The target is the NTF2-related export protein from Daphnia.

Target sequence: MAVAIDKRVLIDEACSTALEFTKLYYDCLDKKRNLLCKLYMETAVLVWNGNSVSGNMQIQSFLEKLPASDHQIVSLDAQPIHEEAIKGQPTVMAVVAGIVRFEKKPAQPFCQNFLITAQDTKWKVVSDCLRFQQVLS

Starting antibody Fv, numbered sequentially along each chain (H: heavy, L: light, no prefix for target residues): VH: EVQLVQSGAEVKKPGSSVKVSCKASGGTFLDLAISWVRQAPGQGLEWMGGIIILFDYINYAQKFQGRVTITADESTSTAYMELSSLRSEDTAVYYCARHVDWPSGSLLSWGQGTLVTVSS VL: NFMLTQPHSVSESPGKTVTISCTRSSGSSGPSTIYWYQQRPGSAPTTVIYRKGEKPSGVPDRFSGSIDSSSNSASLTISGLKTEDEADYYCQSYDNSLFEAVFGGGTKLTVL

Computed backbone of the complex, before any changes:
Amino acid sequence: MAVAIDKRVLIDEACSTALEFTKLYYDCLDKKRNLLCKLYMETAVLVWNGNSVSGNMQIQSFLEKLPASDHQIVSLDAQPIHEEAIKGQPTVMAVVAGIVRFEKKPAQPFCQNFLITAQDTKWKVVSDCLRFQQVLS
Amino acid sequence: EVQLVQSGAEVKKPGSSVKVSCKASGGTFLDLAISWVRQAPGQGLEWMGGIIILFDYINYAQKFQGRVTITADESTSTAYMELSSLRSEDTAVYYCARHVDWPSGSLLSWGQGTLVTVSS
Amino acid sequence: NFMLTQPHSVSESPGKTVTISCTRSSGSSGPSTIYWYQQRPGSAPTTVIYRKGEKPSGVPDRFSGSIDSSSNSASLTISGLKTEDEADYYCQSYDNSLFEAVFGGGTKLTVL
């Protein structure tokens, strides 16, 4: 039987999902980069600091060319997206603020927005946008 | 319909280690996320840790951090949990269980349990 | 560090309705999704509530789960109680701050 779901439960589920997914994502990007395509929808789009890449295999190829990295999440916000907007699939928007250190470069702040959806009980990125943050003076 | 079959009961001495196996069938092993849950005699269920197999992504309960090691072997479709520095308090039935989805979801298919007895 | 508190035991007669509560500890923000497991004596647990109140195939319709945000709790309700329902029942949720699964202490249901 379908029952009315408390909106707070939906938000809590979205936050839990987003947190676990982003931890897995950055572990994969930093340590197991050859598996990244498995975290993206086949039709996913990445905008990486202004550089647009479409398709999970192309996204993996692009990210594999970046130097070795160490990402640290500083904060995460998440919210569920109404299912009608994404063909009835559970969908979460996650916004990460963090610090990344690339090999031979100083640490830099970044912000990354993920739109993730559940496909066949596995969460994958639909849309991904990363920008490096500049310190305002 | 994933089925999980665990290794047999073990008797161990304090200070030693135990490694319990959990063989999966009826599905694609790399698609699974497996948790380990134990139950001391007359006590409740206690989560020890879990693995998302495809990514070799492992989380341990804080209580067991440093003593528990979770691994998986794709070639044999088998997950493992190893608990070191055993004490009498570690006497329990150890279960593996498959998550309905990942990264986090409820447990669905449970193994039959493995009794580990720690005694001198 | 949050805990899930369940009554130690509950009892009820066949044909009646029983409700087993699961309360998240104070200081926790908001309600959490709660899953429910049944464990008969000598057996491995089985899952009775696994998604947004959903039940796996084979779980009778008389089992239902609910969440009460105002009291930070969840409940498993078993109507039309049968002697075969006599078991231990565990609730489970996730602690987002520790990234851990957390079980309640368990409730022994006796059908008299």
């Amino acid at each position: 039987m379908a029952v009315a779901i408390d909106k707070r439960v939906l938000i809590d589920e979205a936050c839990s999902t987003a947190l676990e997914f982003t931890k897995l994502y950055y572990d994969c990007l930093d340590k197991k980069r050859n598996l990244l395509c498995k975290l993206y929808m086949e039709t996913a789009v990445l905008v990486w600091n202004g550089n647009s890449v479409s398709g999970n295999m192309q996204i993996q190829s692009f990210l594999e060319k970046l130097p070795a990295s160490d990402h640290q999440i500083v904060s995460l916000d998440a919210q569920p997206i109404h299912e009608e907007a994404i063909k009835g699939q559970p969908t979460v928007m996650a916004v990460v603020a963090g610090i990344v250190r690339f090999e031979k470069k100083p640490a830099q702040p970044f912000c990354q927005n993920f739109l993730i959806t559940a496909q066949d009980t596995k969460w994958k990125v639909v849309s991904d946008c990363l920008r490096f943050q500049q310190v305002l003076s | 319909e994933v089925q999980l079959v665990q290794s047999g009961a073990e008797v161990k001495k304090p200070g030693s280690s135990v490694k319990v196996s959990c063989k999966a069938s009826g599905g694609t092993f790399l698609d699974l996320a497996i948790s380990w849950v134990r139950q001391a005699p007359g006590q409740g269920l206690e989560w020890m840790g879990g693995i998302i197999i495809l990514f070799d992504y492992i989380n341990y309960a804080q209580k067991f951090q440093g003593r528990v090691t979770i691994t998986a072997d794709e070639s044999t479709s088998t997950a493992y949990m190893e608990l070191s520095s055993l004490r009498s308090e570690d006497t329990a039935v150890y279960y593996c269980a498959r998550h309905v989805d990942w990264p986090s979801g409820s447990l669905l298919s449970w193994g039959q349990g493995t009794l580990v007895t720690v005694s001198s | 560090n949050f805990m899930l508190t369940q009554p130690h035991s509950v009892s009820e007669s066949p044909g009646k309705t029983v409700t087993i509560s699961c309360t998240r500890s104070s200081g926790s923000s908001g309600p959490s999704t709660i899953y429910w497991y049944q464990q008969r004596p000598g057996s491995a647990p089985t899952t009775v509530i696994y998604r947004k109140g959903e039940k796996p195939s084979g779980v009778p319709d008389r089992f239902s789960g609910s969440i009460d945000s105002s009291s930070n709790s969840a409940s498993l309700t078993i109507s039309g109680l049968k002697t075969e329902d006599e078991a231990d029942y565990y609730c489970q949720s996730y602690d987002n701050s520790l990234f851990e699964a957390v079980f309640g202490g368990g409730t022994k249901l006796t059908v008299l």

All structures and binding effects here are model predictions, and experiments might show something different.

## Round 1: H:D31K

Q: What's the likely effect of H:D31K?

A: Likely a large loss in binding. In CDR-H1, H:D31 rests against K122 and forms a salt bridge with it. A lysine would put two positive charges together, a plausible cause of the loss, though the model cannot place this variant reliably. The starting design remains the incumbent.

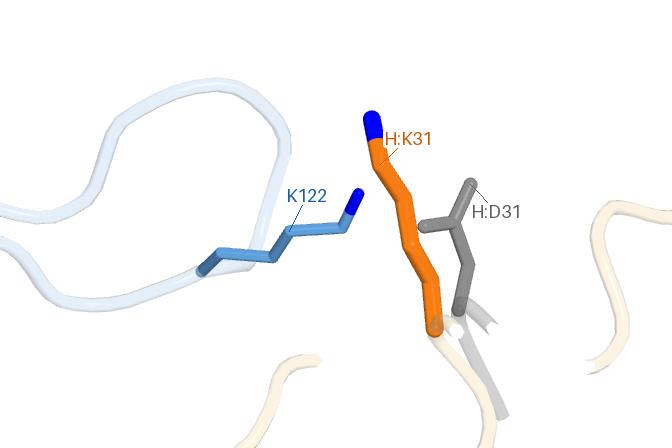
H:D31K laid onto the earlier pose beside K122, with the old side chain gray, the new one orange and the target blue. Here and below, any dashes link polar atoms that lie close in one sampled model; the text counts only contacts that most of the models share.

## Round 2: L:T33L

Q: Is L:T33L predicted to hurt or help binding?

A: It helps. The CDR-L1 threonine touches E13 and hydrogen-bonds to it. Leucine gives up that bond but lies against both E13 and V9, while L:K52 picks up a contact with L10. The added nonpolar contact along this helix probably outweighs the lost bond. L:T33L is carried forward.

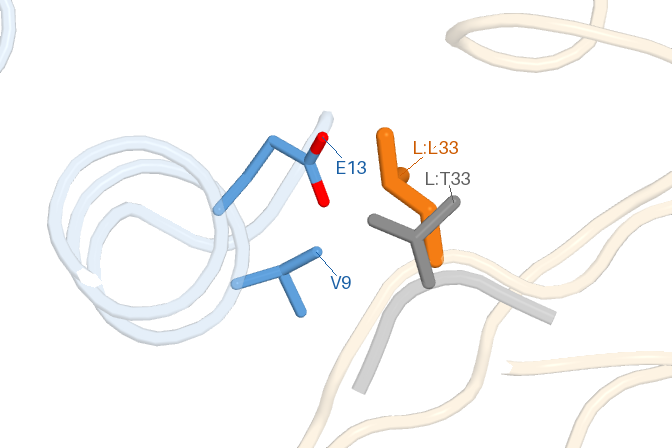
L:T33L with target residues V9 and E13.

## Round 3: H:D31T

Q: In the model, does H:D31T tighten or loosen the complex?

A: It loosens it greatly. Threonine still touches K122 but cannot make the salt bridge. The pose shifts, and L:P31 loses R8 and V9. Since neutral and positive replacements both fare badly, the negative charge appears to be what matters. The incumbent keeps H:D31.

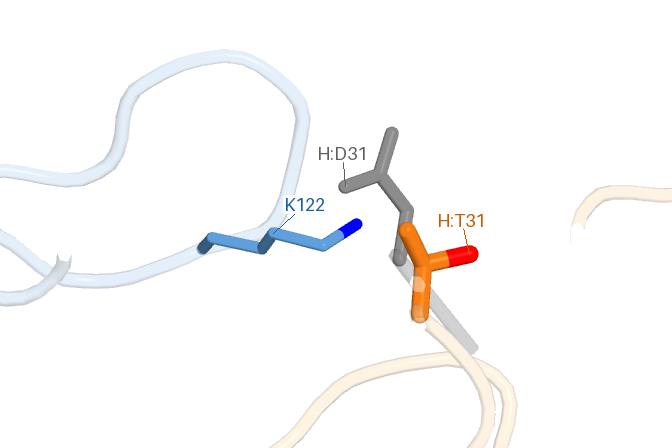
H:D31T with target residue K122.

## Round 4: L:P31Y

Q: Does L:P31Y retain, exceed or fall short of the incumbent's predicted binding?

A: It roughly retains it. The CDR-L1 proline sits against R8 and V9, whereas tyrosine meets D12, about a turn along the helix. One contact patch seems to substitute for another, and the proline stays.

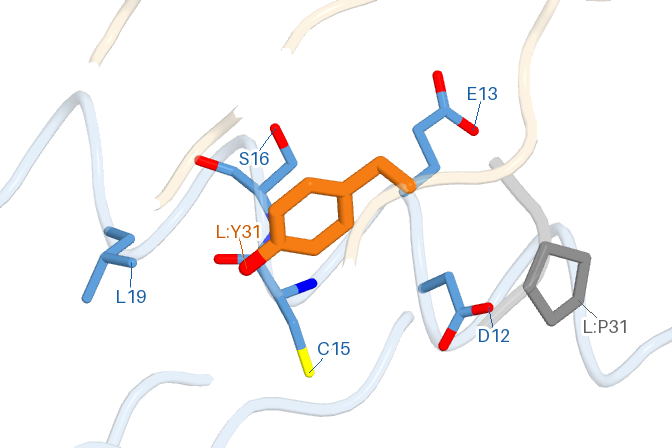
L:P31Y, with the old binder laid onto the new pose, near D12, E13, C15, S16 and L19.

## Round 5: L:S29R

Q: In what direction, if any, would L:S29R move computed binding?

A: It stays about where it is. Neither serine nor arginine makes a lasting target contact from this CDR-L1 position, so the new charge presumably has nothing to pair with. The incumbent is unchanged.

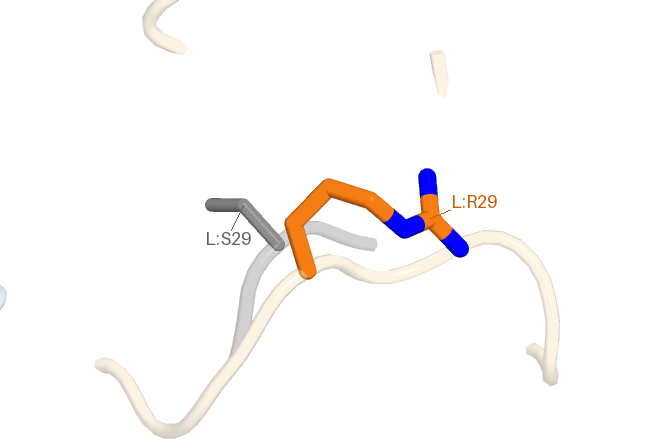
L:S29R, with no target residue close enough to draw.

## Round 6: H:P103E

Q: What is H:P103E likely to do to binding?

A: Likely weaken it severely. In CDR-H3, H:P103 nestles against E20, F21 and W123. The glutamate variant has no dependable pose, so its contacts are unknown. A carboxylate is probably unwelcome beside two aromatic rings and the like charge of E20. The mutation is dropped.

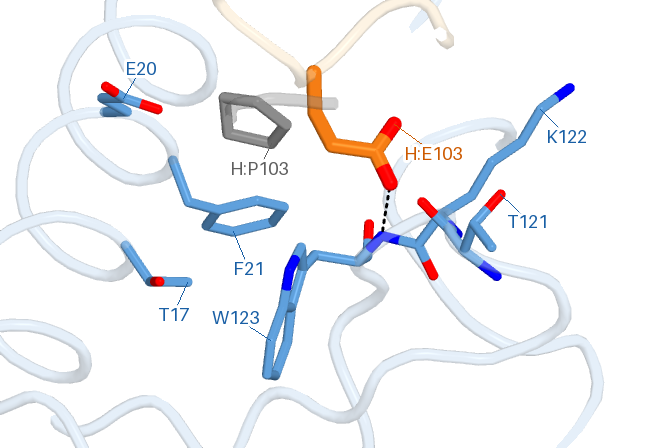
H:P103E among target residues T17, E20, F21, T121, K122 and W123.

## Round 7: L:L33G

Q: Does L:L33G hurt or help modelled binding?

A: It hurts badly. Leucine covers V9 and E13, while glycine only grazes E13, and L:P31 comes away from R8 and V9. Glycine, threonine and leucine rank in order of size, suggesting that this site rewards nonpolar bulk. Glycine may also make the loop floppier. Leucine stays.

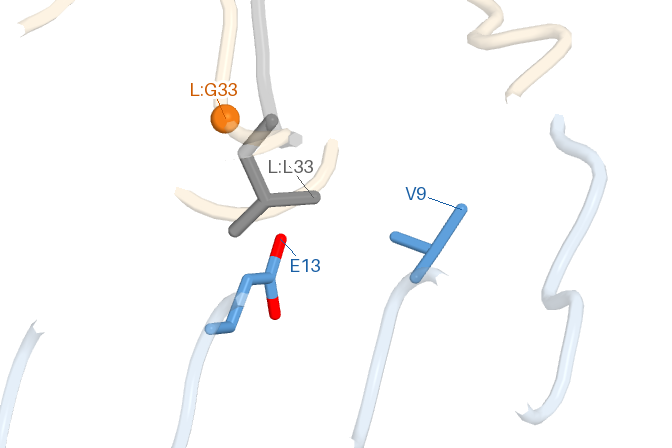
L:L33G with target residues V9 and E13.

## Round 8: L:Y35N

Q: Is the modelled complex tighter or looser with L:Y35N?

A: Neither; it holds about as well as before. This CDR-L1 residue has no consistent contact with the target as tyrosine or asparagine, which may be why the ring is dispensable. The incumbent stands.

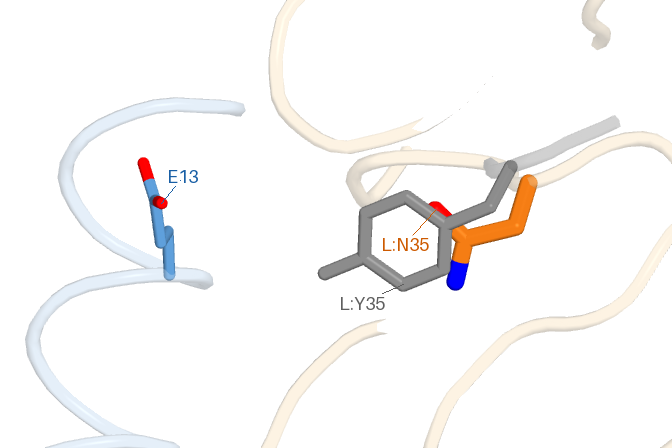
L:Y35N with target residue E13.

## Round 9: L:F99S

Q: Is L:F99S expected to match, exceed or fall short of the incumbent's binding?

A: It exceeds it. The CDR-L3 phenylalanine leans on L19 and K23, whereas serine hydrogen-bonds to E20 and K23. Nearby, L:N96 gains hydrogen bonds to E20 and the backbone of S16, and bonds to K23 through its own backbone, although L:P31 loses V9.

A small hydroxyl group seems to suit these charged residues better than a ring, and may give the loop room to settle. L:F99S joins L:T33L in the incumbent.

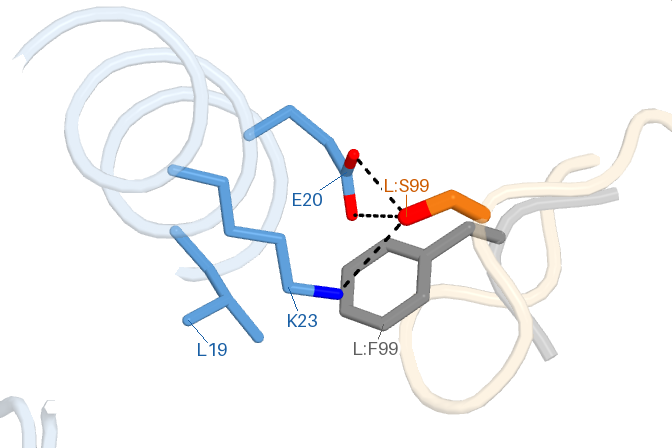
L:F99S with target residues L19, E20 and K23.

## Round 10: L:S97R

Q: Which way, if at all, does L:S97R shift predicted binding?

A: Neither way to speak of. Both side chains only brush K23 from CDR-L3. Elsewhere, H:W102 trades K122 for F21 and W123, and L:Y94 gains a hydrogen bond to E20, while H:D101 loses its contact with T121 and L:S69 its bond to D6. These changes apparently cancel, and serine stays.

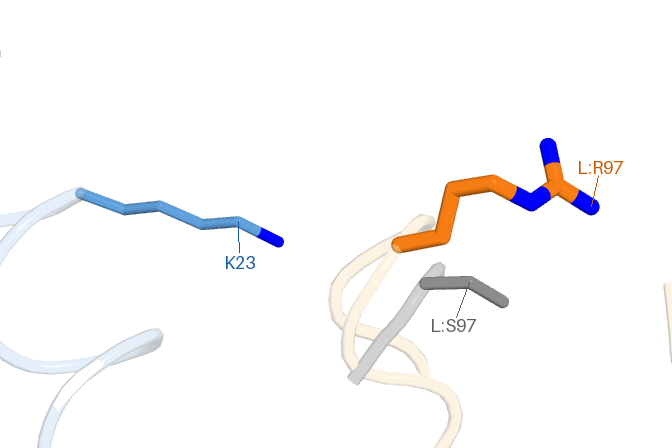
L:S97R with target residue K23.

## Round 11: L:Y94K

Q: What's the likely effect of L:Y94K?

A: Likely no real change. The CDR-L3 tyrosine rests on E20. Lysine instead makes a salt bridge with E13 and a hydrogen bond to S16, but L:N96 loses its bonds to E20 and the S16 backbone. The new polar contacts seem to come at a neighbor's expense, and the mutation is not kept.

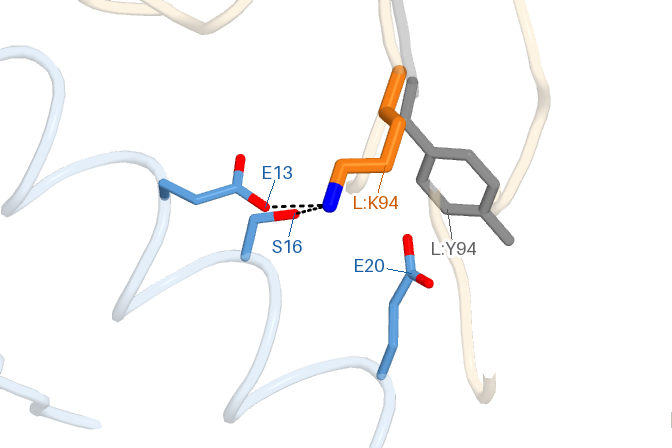
L:Y94K with target residues E13, S16 and E20.

## Round 12: H:V100A

Q: Should we expect H:V100A to hurt or help binding?

A: Neither, in the model. Valine and alanine both just skim T121 from CDR-H3, so trimming the side chain probably costs little. L:Y94 gains a hydrogen bond to E20 with no evident benefit. The incumbent keeps its valine.

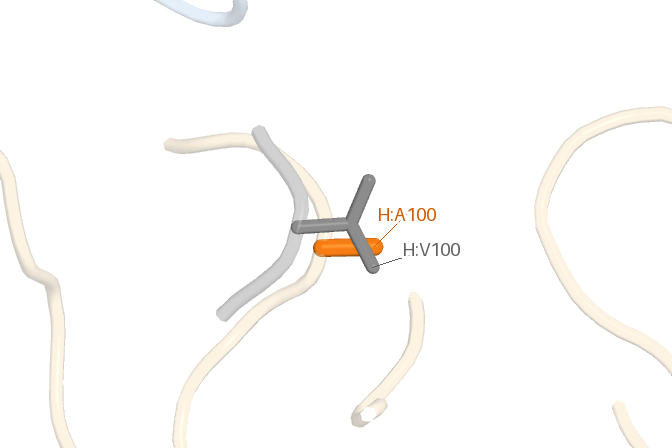
H:V100A, with no target residue near enough to show.

## Round 13: L:Y94V

Q: Does L:Y94V tighten or loosen the computed complex?

A: Neither, to any clear degree. Valine hardly reaches E20, where tyrosine lies against it. L:P31 gains contacts with C15 and L19, and L:L33 with D12. Meanwhile H:S104 loses E20, L:K52 loses I5, and L:S69 loses its bond to D6. With lysine also tolerated, this position looks permissive. Tyrosine stays.

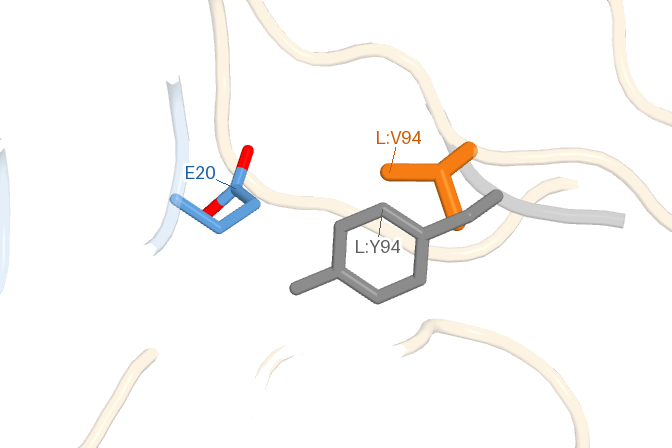
L:Y94V with target residue E20.

## Round 14: H:P103F

Q: Does H:P103F retain, exceed or fall short of the incumbent's predicted binding?

A: It exceeds it. Phenylalanine keeps the proline's contacts with E20, F21 and W123 and extends to T17 and L24. The H:D31 backbone gains a hydrogen bond to T121, H:D101 gains one to W123, and H:Y57 meets K23. In exchange, H:W102 gives up L24 and H:S104 gives up E20.

The ring probably fills a largely hydrophobic pocket more completely than proline does, which also fits glutamate's poor showing here. H:P103F is carried forward.

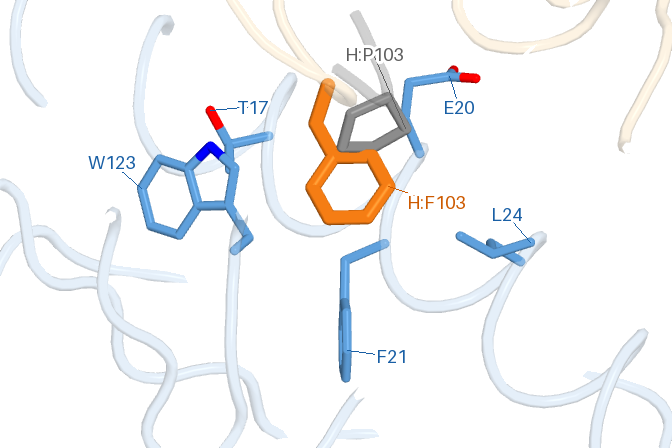
H:P103F among target residues T17, E20, F21, L24 and W123.

## What the predictions favor

The best design combines L:T33L + L:F99S + H:P103F and is predicted to bind far better than the start.

Final sequence: VH: EVQLVQSGAEVKKPGSSVKVSCKASGGTFLDLAISWVRQAPGQGLEWMGGIIILFDYINYAQKFQGRVTITADESTSTAYMELSSLRSEDTAVYYCARHVDWFSGSLLSWGQGTLVTVSS VL: NFMLTQPHSVSESPGKTVTISCTRSSGSSGPSLIYWYQQRPGSAPTTVIYRKGEKPSGVPDRFSGSIDSSSNSASLTISGLKTEDEADYYCQSYDNSLSEAVFGGGTKLTVL

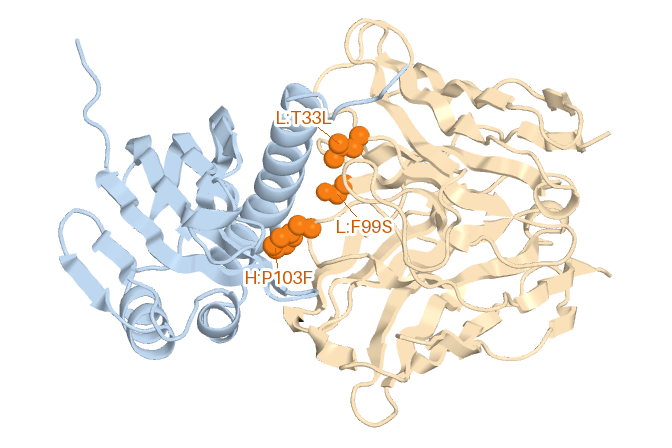
The whole final complex, with the target pale blue, the binder pale orange and side chains that differ from the start as orange spheres.

On the heavy chain, the predictions favor an acidic H:D31 opposite K122 and an aromatic H:F103 against F21, L24 and W123. In CDR-H2, H:F55 contacts L24, C28, L35, K38 and L39, and H:Y57 lies along K23, L24 and D27, though no round tests either.

On the light chain, they favor a sizeable aliphatic residue, L:L33, on the helix near E13. They also favor a small polar L:S99, which joins L:N96 in hydrogen bonding to E20 and K23.

The mutations tried at L:S29, L:P31, L:Y35, L:Y94, L:S97 and H:V100 make little predicted difference. The changes to avoid, according to the model, are removing or reversing the charge that faces K122, putting an acid into the aromatic pocket, and stripping the side chain from L:L33.